Client: The target is a bacterial phosphoribosylglycinamide formyltransferase, possibly a single domain: MILSMRIITELKEILYAKGLTLKFVAQELEKRLNKPYTLANLSNKLRNETITYREMKLIAEIIGSNLELK

The starting antibody Fv is: VH: EVQLVQSGAEVKKPGASVKVSCKASGYTLTDYIMHWVRQAPGQGLEWIGSIFLRASAITYRRKFQGRVTMTADTSTSTVYMELSSLRSEDTAVYYCARTLSRDSLYFLGYWGQGTLVTVSS VL: DVQVTQSPSSLSASVGDRVTITCRSSQSLLDDQGINLLSWYLHKPGKAPQLLIYEASSLASGVPDRFSGSGSGTDFTLTISSLQPEDFATYYCQQGYDPTYTFGQGTKVEIK

The two are predicted to dock like this:
Amino acid sequence: MILSMRIITELKEILYAKGLTLKFVAQELEKRLNKPYTLANLSNKLRNETITYREMKLIAEIIGSNLELK
Amino acid sequence: EVQLVQSGAEVKKPGASVKVSCKASGYTLTDYIMHWVRQAPGQGLEWIGSIFLRASAITYRRKFQGRVTMTADTSTSTVYMELSSLRSEDTAVYYCARTLSRDSLYFLGYWGQGTLVTVSS
Amino acid sequence: DVQVTQSPSSLSASVGDRVTITCRSSQSLLDDQGINLLSWYLHKPGKAPQLLIYEASSLASGVPDRFSGSGSGTDFTLTISSLQPEDFATYYCQQGYDPTYTFGQGTKVEIK
């Protein structure tokens, strides 16, 4: 059996354990990208796996973590 | 079957420290967030903090920042909570609690039996 | 921080009574997927707390169906349809929206 852990689930675990929220991440992305970026936009991109690698790198910076491909 | 078994009751003097252990079985310790919650006599439940080993993430309630330290030993599947500079108002039953599931991570589904810590002069 | 407040602080009831406890949040507990991040716990002296309801209305495994939860956003209710002797306890709501978990102050249900 192959189990796929969705990126939104993994991110939510990390965020919650760090005392952060997905809403906070969306707010920080809006600041850094200098364009509207809502919680719904972020949630949808994560759930649909349409989030870009550049966006994920910014998220990693926001939360003080590293993005690794294994 | 998930089980959380805590260390025994402790009696401490003001100013001392206490380290409570929570031994987990029935799951992989690093895959789930572990929380600590206490209840002082005549008071409600109070969240202290959480640890998530997979992400090396630890969060403490602001009230306890600087006095609480959470650690773990994965080889024994045990989480520890140490509270320093004890005061009489730290007298409480301390619980470890694990999240219900990875998909329902905001809810405390499994609880240790509790550890009574008494701080008295 | 998100605060939750329970009402009443205590109540007296008889076996067989319908009991209702409310929990009010300082802000909406709906997550990004429209799920209410609220839970209810039962706590008896000398025992660990027990999860009763999660996601506002989902019954936890092994919990009798006389317990039910309802509400959305900021206002939530725990209902015990027919109180049993083992239900005399203190009940807590807990919000999971803000990672700095907060519990309501508790509602003590006592035998009349």
């Amino acid at each position: 059996m192959i189990l796929s852990m969705r990126i939104i689930t993994e991110l939510k675990e990390i965020l919650y354990a760090k005392g952060l929220t997905l809403k906070f991440v969306a707010q920080e992305l809006e600041k850094r990208l200098n364009k509207p970026y809502t919680l719904a936009n972020l949630s949808n991109k994560l759930r649909n796996e349409t989030i870009t690698y550049r966006e994920m790198k910014l998220i990693a910076e926001i939360i003080g973590s590293n993005l690794e491909l294994k | 079957e998930v089980q959380l078994v805590q260390s025994g009751a402790e009696v401490k003097k003001p100013g001392a420290s206490v380290k409570v252990s929570c031994k987990a079985s029935g799951y992989t310790l690093t895959d789930y967030i572990m929380h600590w919650v206490r209840q002082a006599p005549g008071q409600g439940l109070e969240w202290i903090g959480s640890i998530f080993l997979r992400a090396s993430a630890i969060t403490y309630r602001r009230k306890f920042q600087g006095r609480v330290t959470m650690t773990a030993d994965t080889s024994t599947s045990t989480v520890y909570m140490e509270l320093s500079s004890l005061r009489s108002e730290d007298t409480a039953v301390y619980y470890c609690a694990r999240t219900l599931s990875r998909d329902s991570l905001y809810f405390l589904g499994y609880w240790g039996q509790g550890t009574l810590v008494t701080v008295s002069s | 921080d998100v605060q939750v407040t329970q009402s009443p602080s205590s109540l007296s009831a008889s076996v067989g009574d319908r009991v209702t406890i409310t929990c009010r949040s300082s802000q909406s507990l709906l997550d990004d997927q429209g799920i209410n991040l609220l839970s209810w716990y039962l706590h008896k002296p000398g025992k660990a707390p027990q999860l009763l309801i999660y996601e506002a209305s989902s019954l936890a495994s092994g919990v009798p169906d006389r317990f039910s939860g309802s509400g959305s956003g900021t206002d939530f209710t725990l209902t015990i349809s027919s109180l049993q002797p083992e239900d005399f306890a203190t009940y807590y709501c807990q919000q999971g929206y803000d990672p700095t978990y907060t519990f309501g102050q508790g509602t003590k249900v006592e035998i009349k």

How does it sit?

Consultant: Every structure and binding change here comes from computation, not measurement. Numbering is sequential along each chain, heavy (HC) and light (LC). HC Ile33, Leu105 and Tyr106 and LC Pro99 and Tyr101 surround target Tyr16, on a helix. HC Phe52 lies against target Glu13, Ile14 and Ala17, while LC Asp32 pairs with target Lys12.

Client: What does the first step, HC Arg54Lys with LC Gly96Ser, do?

Consultant: Predicted binding is improved, and this becomes the parent, the design to beat. HC position 54 has no stable contact either way. LC position 96, in CDR-L3, loses its backbone hydrogen bond to target Tyr16 in this model, while HC His35 and LC Tyr101 gain bonds to that residue. Neither substitution can be credited alone.

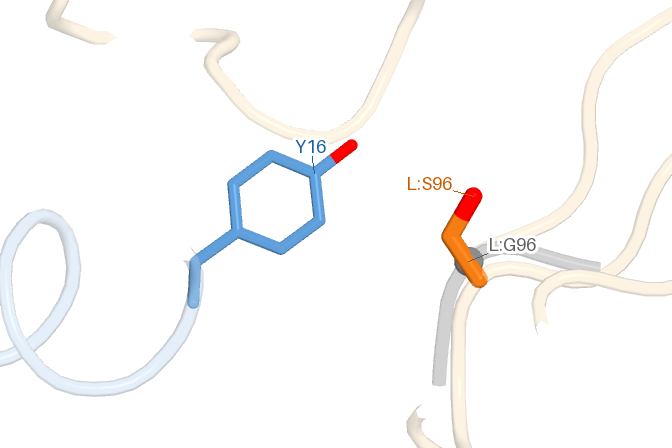
LC Gly96Ser beside target Tyr16, with the old residue gray, the new orange and the target blue. In every panel, a dashed line is a polar contact in that particular model; the text counts only contacts that most of the models share.

Client: And HC Leu105Phe, in CDR-H3?

Consultant: The modelled interface improves, so phenylalanine is kept. Both side chains rest against target Lys12, Glu13 and Tyr16; the broader ring probably covers that helical surface better.

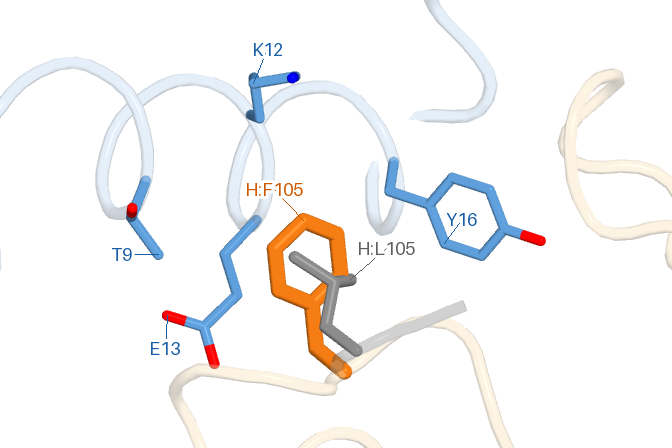
HC Leu105Phe with target Thr9, Lys12, Glu13 and Tyr16.

Client: What about HC Arg102Met with LC Ser96Ile?

Consultant: Predicted binding is reduced, and the parent stays. Methionine still touches target Met5 but loses the salt bridge to target Glu13. Isoleucine contacts target Tyr16 without the backbone hydrogen bond that serine shows in this comparison. Either polar loss could matter.

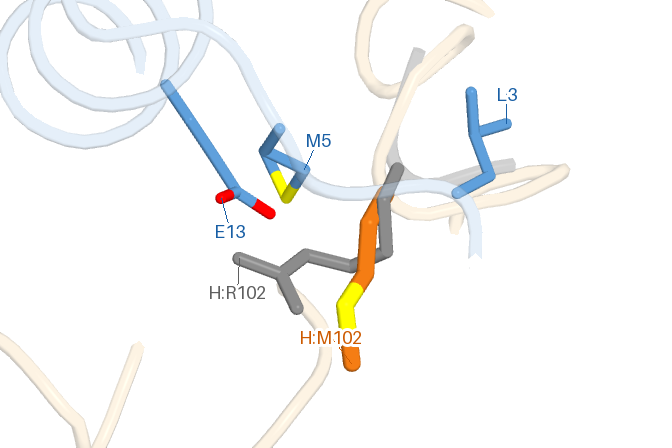
HC Arg102Met with target Met5 and Glu13.

Client: HC Lys54Trp together with HC Phe105Lys?

Consultant: That pair is far inferior by the score and is dropped. The variant cannot be placed reliably, so its contacts are unknown. Swapping a packed ring for a positive charge near target Lys12 may be costly, but tryptophan could contribute too.

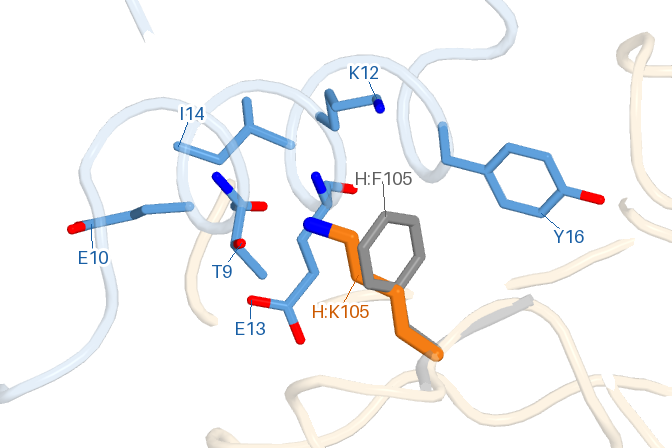
HC Phe105Lys overlaid on the parent's pose, near target Lys12, Glu13 and Tyr16.

Client: How does HC Thr59Ser, in CDR-H2, fare?

Consultant: It is predicted to be harmless, though threonine stays. Threonine hydrogen-bonds to the backbone of target Ala17, whereas serine only grazes target Ala17, Lys18 and Gly19. That bond seems to add little.

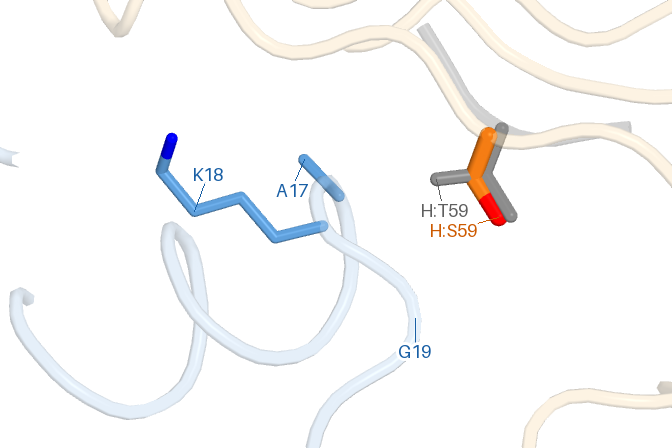
HC Thr59Ser with target Ala17, Lys18 and Gly19.

Client: And HC Phe52Arg, in the same loop?

Consultant: The modelled interface deteriorates sharply, so phenylalanine remains. Arginine keeps the contacts with target Glu13 and Ala17 and even adds a salt bridge to the glutamate. The contacts don't explain the loss; perhaps this patch favors a flat, nonpolar ring over a charge that must shed water.

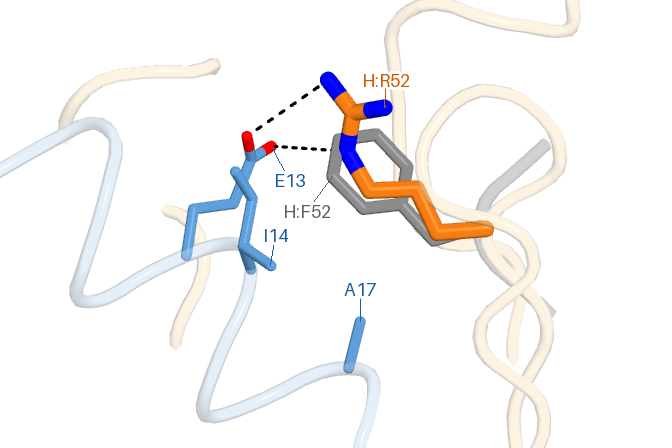
HC Phe52Arg with target Glu13, Ile14 and Ala17.

Client: What happens with LC Asp32Ser, in CDR-L1?

Consultant: Predicted binding is greatly reduced, and the parent stands. The salt bridge to target Lys12 becomes a hydrogen bond, while the bond to target Ser43 and contact with target Leu39 disappear. Short, neutral serine apparently cannot replace the carboxylate.

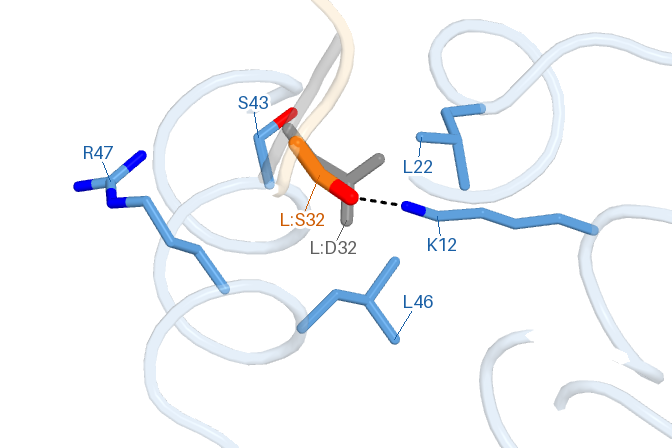
LC Asp32Ser, with the parent overlaid on the new pose, near target Lys12 and Ser43.

Client: What about LC Ser96Gly with LC Tyr101His?

Consultant: Predicted binding is essentially unchanged, so neither is adopted. Glycine keeps the backbone bond to target Tyr16, and histidine adds a hydrogen bond to it while preserving the packing. The substitutions could each be neutral or could offset one another.

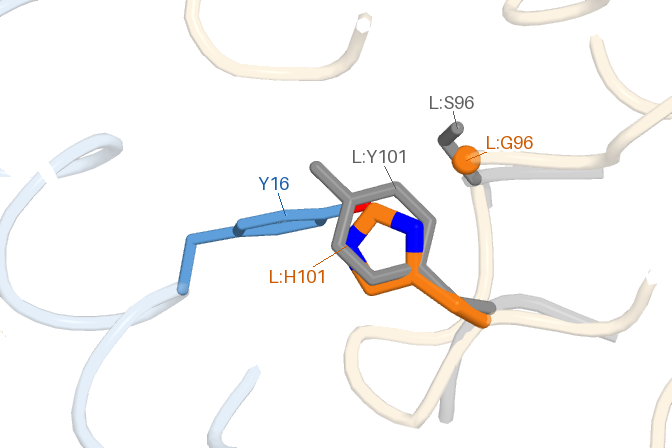
LC Tyr101His and Ser96Gly around target Tyr16.

Client: And LC Tyr101Gln alone?

Consultant: This step is superior by the score and gives the new parent. The old ring rests against target Tyr16; glutamine both touches it and hydrogen-bonds to it. Histidine also bonds there, so the flexible amide may offer better geometry, though histidine's companion substitution clouds the comparison.

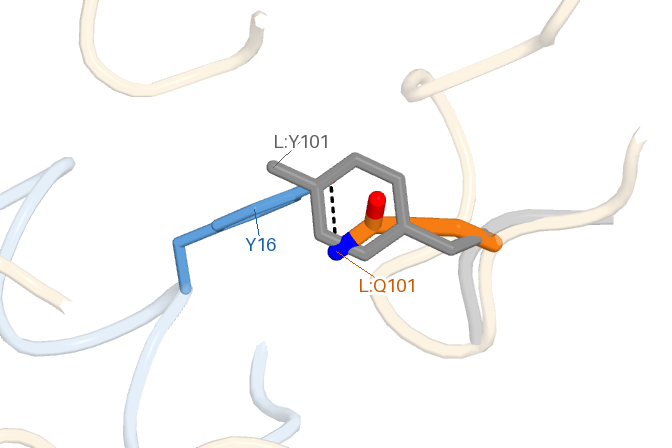
LC Tyr101Gln beside target Tyr16.

Client: How about LC Gln33Ser with LC Ser96Arg?

Consultant: The pair is predicted to be harmful and is set aside. At LC position 33, glancing contacts become hydrogen bonds to target Lys12 and Arg47, and LC Asp32 gains a salt bridge to the latter. However, the new arginine bonds to target Tyr16 in place of serine's backbone, and LC Gln101 loses hold of that tyrosine. This disruption plausibly outweighs the gains.

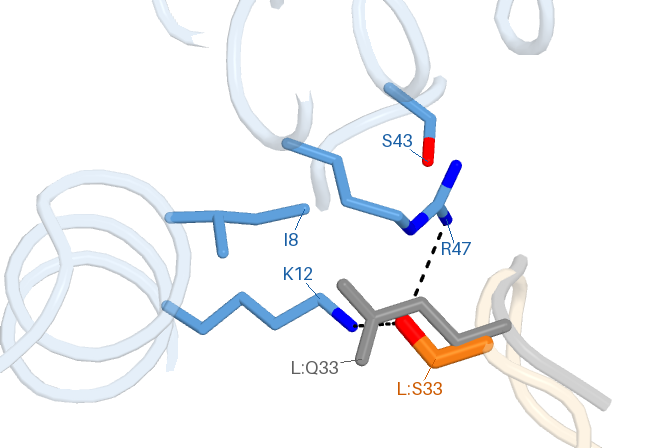
LC Gln33Ser with target Ile8, Lys12, Ser43 and Arg47.

Client: What does HC Lys54Tyr do?

Consultant: It leaves predicted binding about the same, and lysine stays. Where lysine has no lasting contact, tyrosine reaches target Glu10 and Ile14 and hydrogen-bonds to the glutamate. Meanwhile, HC Arg102 loses touch with target Met5. Added contacts need not bring a net benefit.

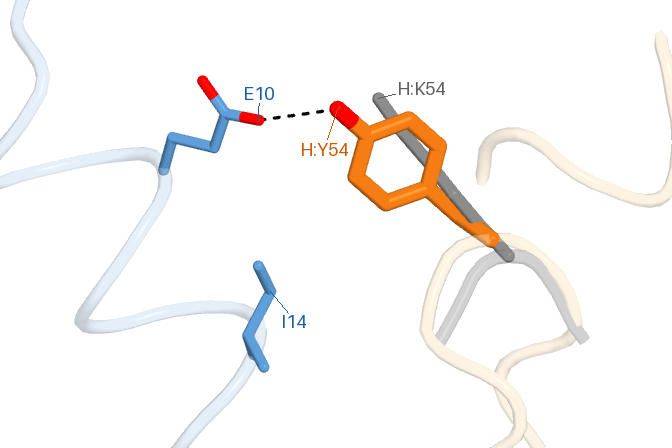
HC Lys54Tyr with target Glu10 and Ile14.

Client: And HC Thr59Arg with HC Tyr106Asp?

Consultant: Predicted binding falls steeply, so both are discarded. In the parent, threonine bonds to the backbone of target Ala17 and Gly19, and tyrosine lies against target Tyr16. No trustworthy arrangement emerges for the variant, leaving crowding by arginine and lost aromatic packing as guesses.

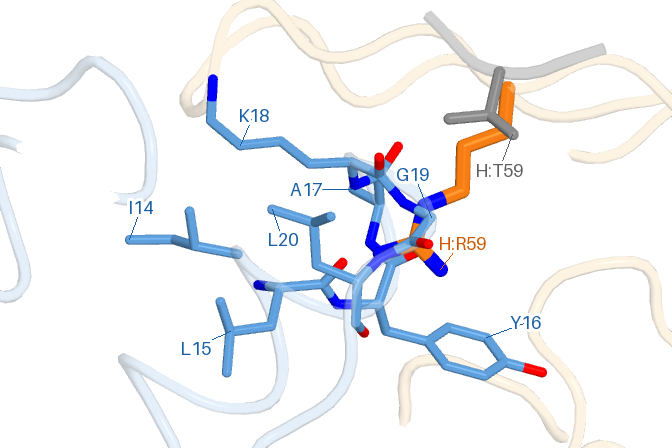
HC Thr59Arg overlaid on the parent's pose, near target Ala17, Lys18 and Gly19.

Client: What about LC Asp32Ser combined with LC Asp98Leu?

Consultant: The modelled interface deteriorates badly, and the parent is retained. LC position 98 only brushes target Tyr16 either way. Serine again trades the salt bridge with target Lys12 for a hydrogen bond, and contacts with target Met5 and Thr21 vanish elsewhere. Given its effect alone, LC Asp32Ser is the likelier cause.

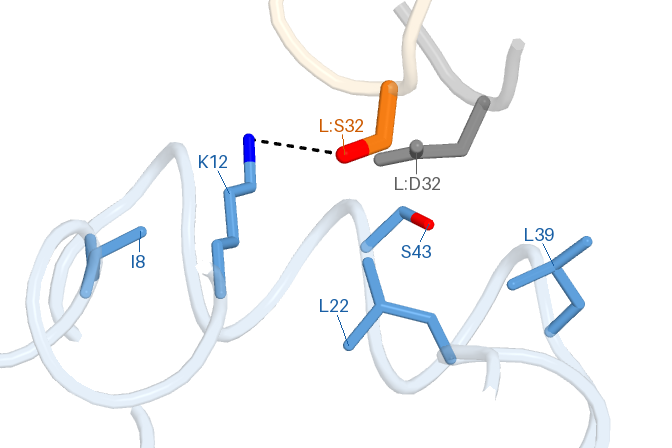
LC Asp32Ser with target Lys12, Leu39 and Ser43.

Client: HC Phe52Ser with LC Gln33Asp?

Consultant: That variant is inferior by the score and is not kept. Aspartate replaces marginal contacts with salt bridges to target Arg6, Lys12 and Arg47. Serine, though, gives up the ring's packing against target Glu13, Ile14 and Ala17, scarcely reaching the alanine. The new charge pairs seem unable to repay that loss.

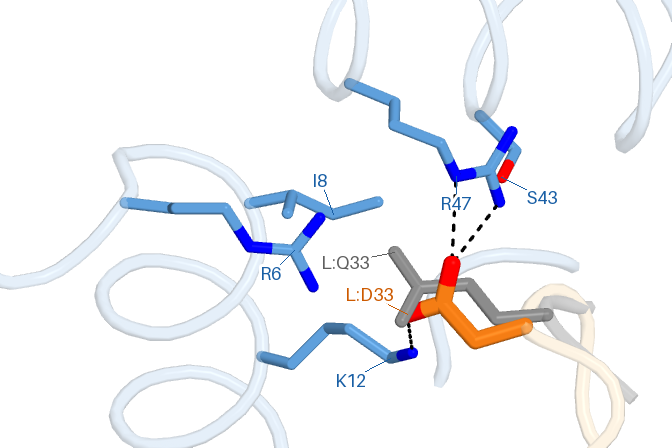
LC Gln33Asp with target Arg6, Lys12 and Arg47.

Client: How does LC Ser96Arg fare by itself?

Consultant: Predicted binding is reduced, so serine remains. Arginine still touches and hydrogen-bonds to target Tyr16, but the bond from the binder's backbone is gone. HC Phe105 gains contact with target Thr9. A bulky residue may disturb the close fit around the tyrosine.

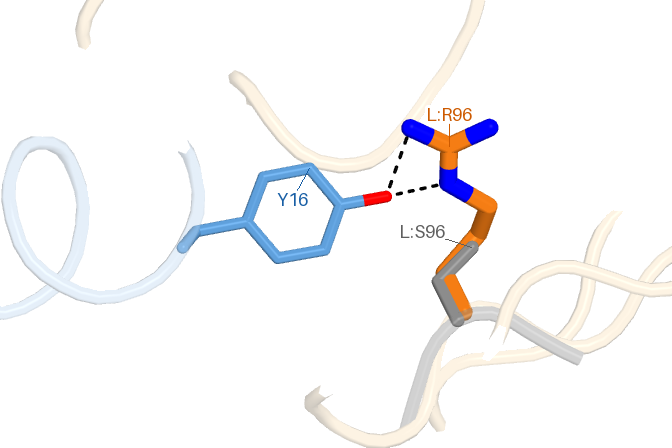
LC Ser96Arg beside target Tyr16.

Client: And HC Arg102Asn?

Consultant: It is roughly level by the score, and arginine stays. Asparagine loses contact with target Met5 but still touches target Glu13, with a hydrogen bond replacing the salt bridge. A neutral polar partner appears sufficient there.

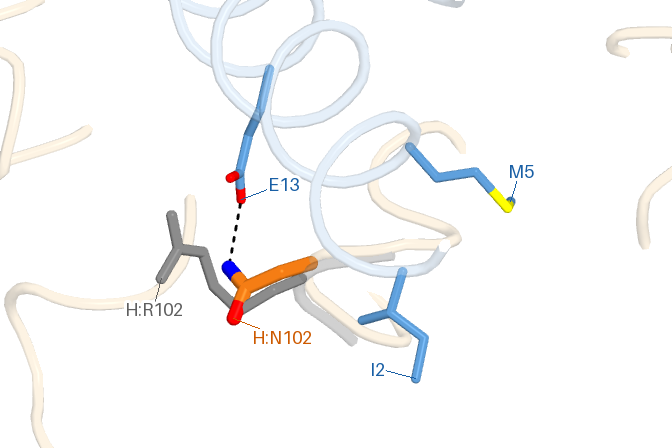
HC Arg102Asn with target Met5 and Glu13.

Client: Which design ranks highest overall?

Consultant: The one carrying HC Arg54Lys, HC Leu105Phe, LC Gly96Ser and LC Tyr101Gln. Its predicted binding is greatly improved over the start, and its interface is modelled with confidence.

Its sequence is: VH: EVQLVQSGAEVKKPGASVKVSCKASGYTLTDYIMHWVRQAPGQGLEWIGSIFLKASAITYRRKFQGRVTMTADTSTSTVYMELSSLRSEDTAVYYCARTLSRDSFYFLGYWGQGTLVTVSS VL: DVQVTQSPSSLSASVGDRVTITCRSSQSLLDDQGINLLSWYLHKPGKAPQLLIYEASSLASGVPDRFSGSGSGTDFTLTISSLQPEDFATYYCQQSYDPTQTFGQGTKVEIK

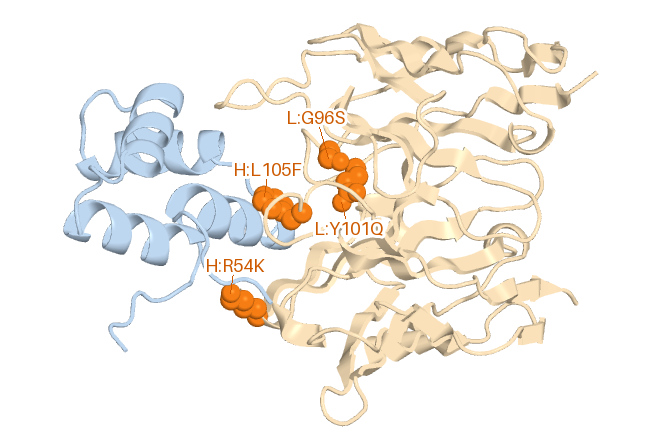
The whole final complex, with the target pale blue, the binder pale orange and side chains differing from the start as orange spheres.

Client: So what does this target want from a binder?

Consultant: The predictions favor surrounding target Tyr16 with both packing and hydrogen bonds: phenylalanine at HC 105, glutamine at LC 101, and a small residue, serine or glycine, at LC 96. HC Tyr106 also lines this site, though its contribution is never isolated. On either side, they favor an aromatic ring at HC 52 against the helix and aspartate at LC 32 facing target Lys12 and Ser43.

There is modelled latitude for lysine or tyrosine at HC 54, threonine or serine at HC 59, and arginine or asparagine at HC 102. The predictions argue against bulk at LC 96, removing the charge at LC 32, and replacing HC Phe52, or possibly the CDR-H3 rings, with charged residues. Extra salt bridges do not appear to compensate for disturbing those central contacts.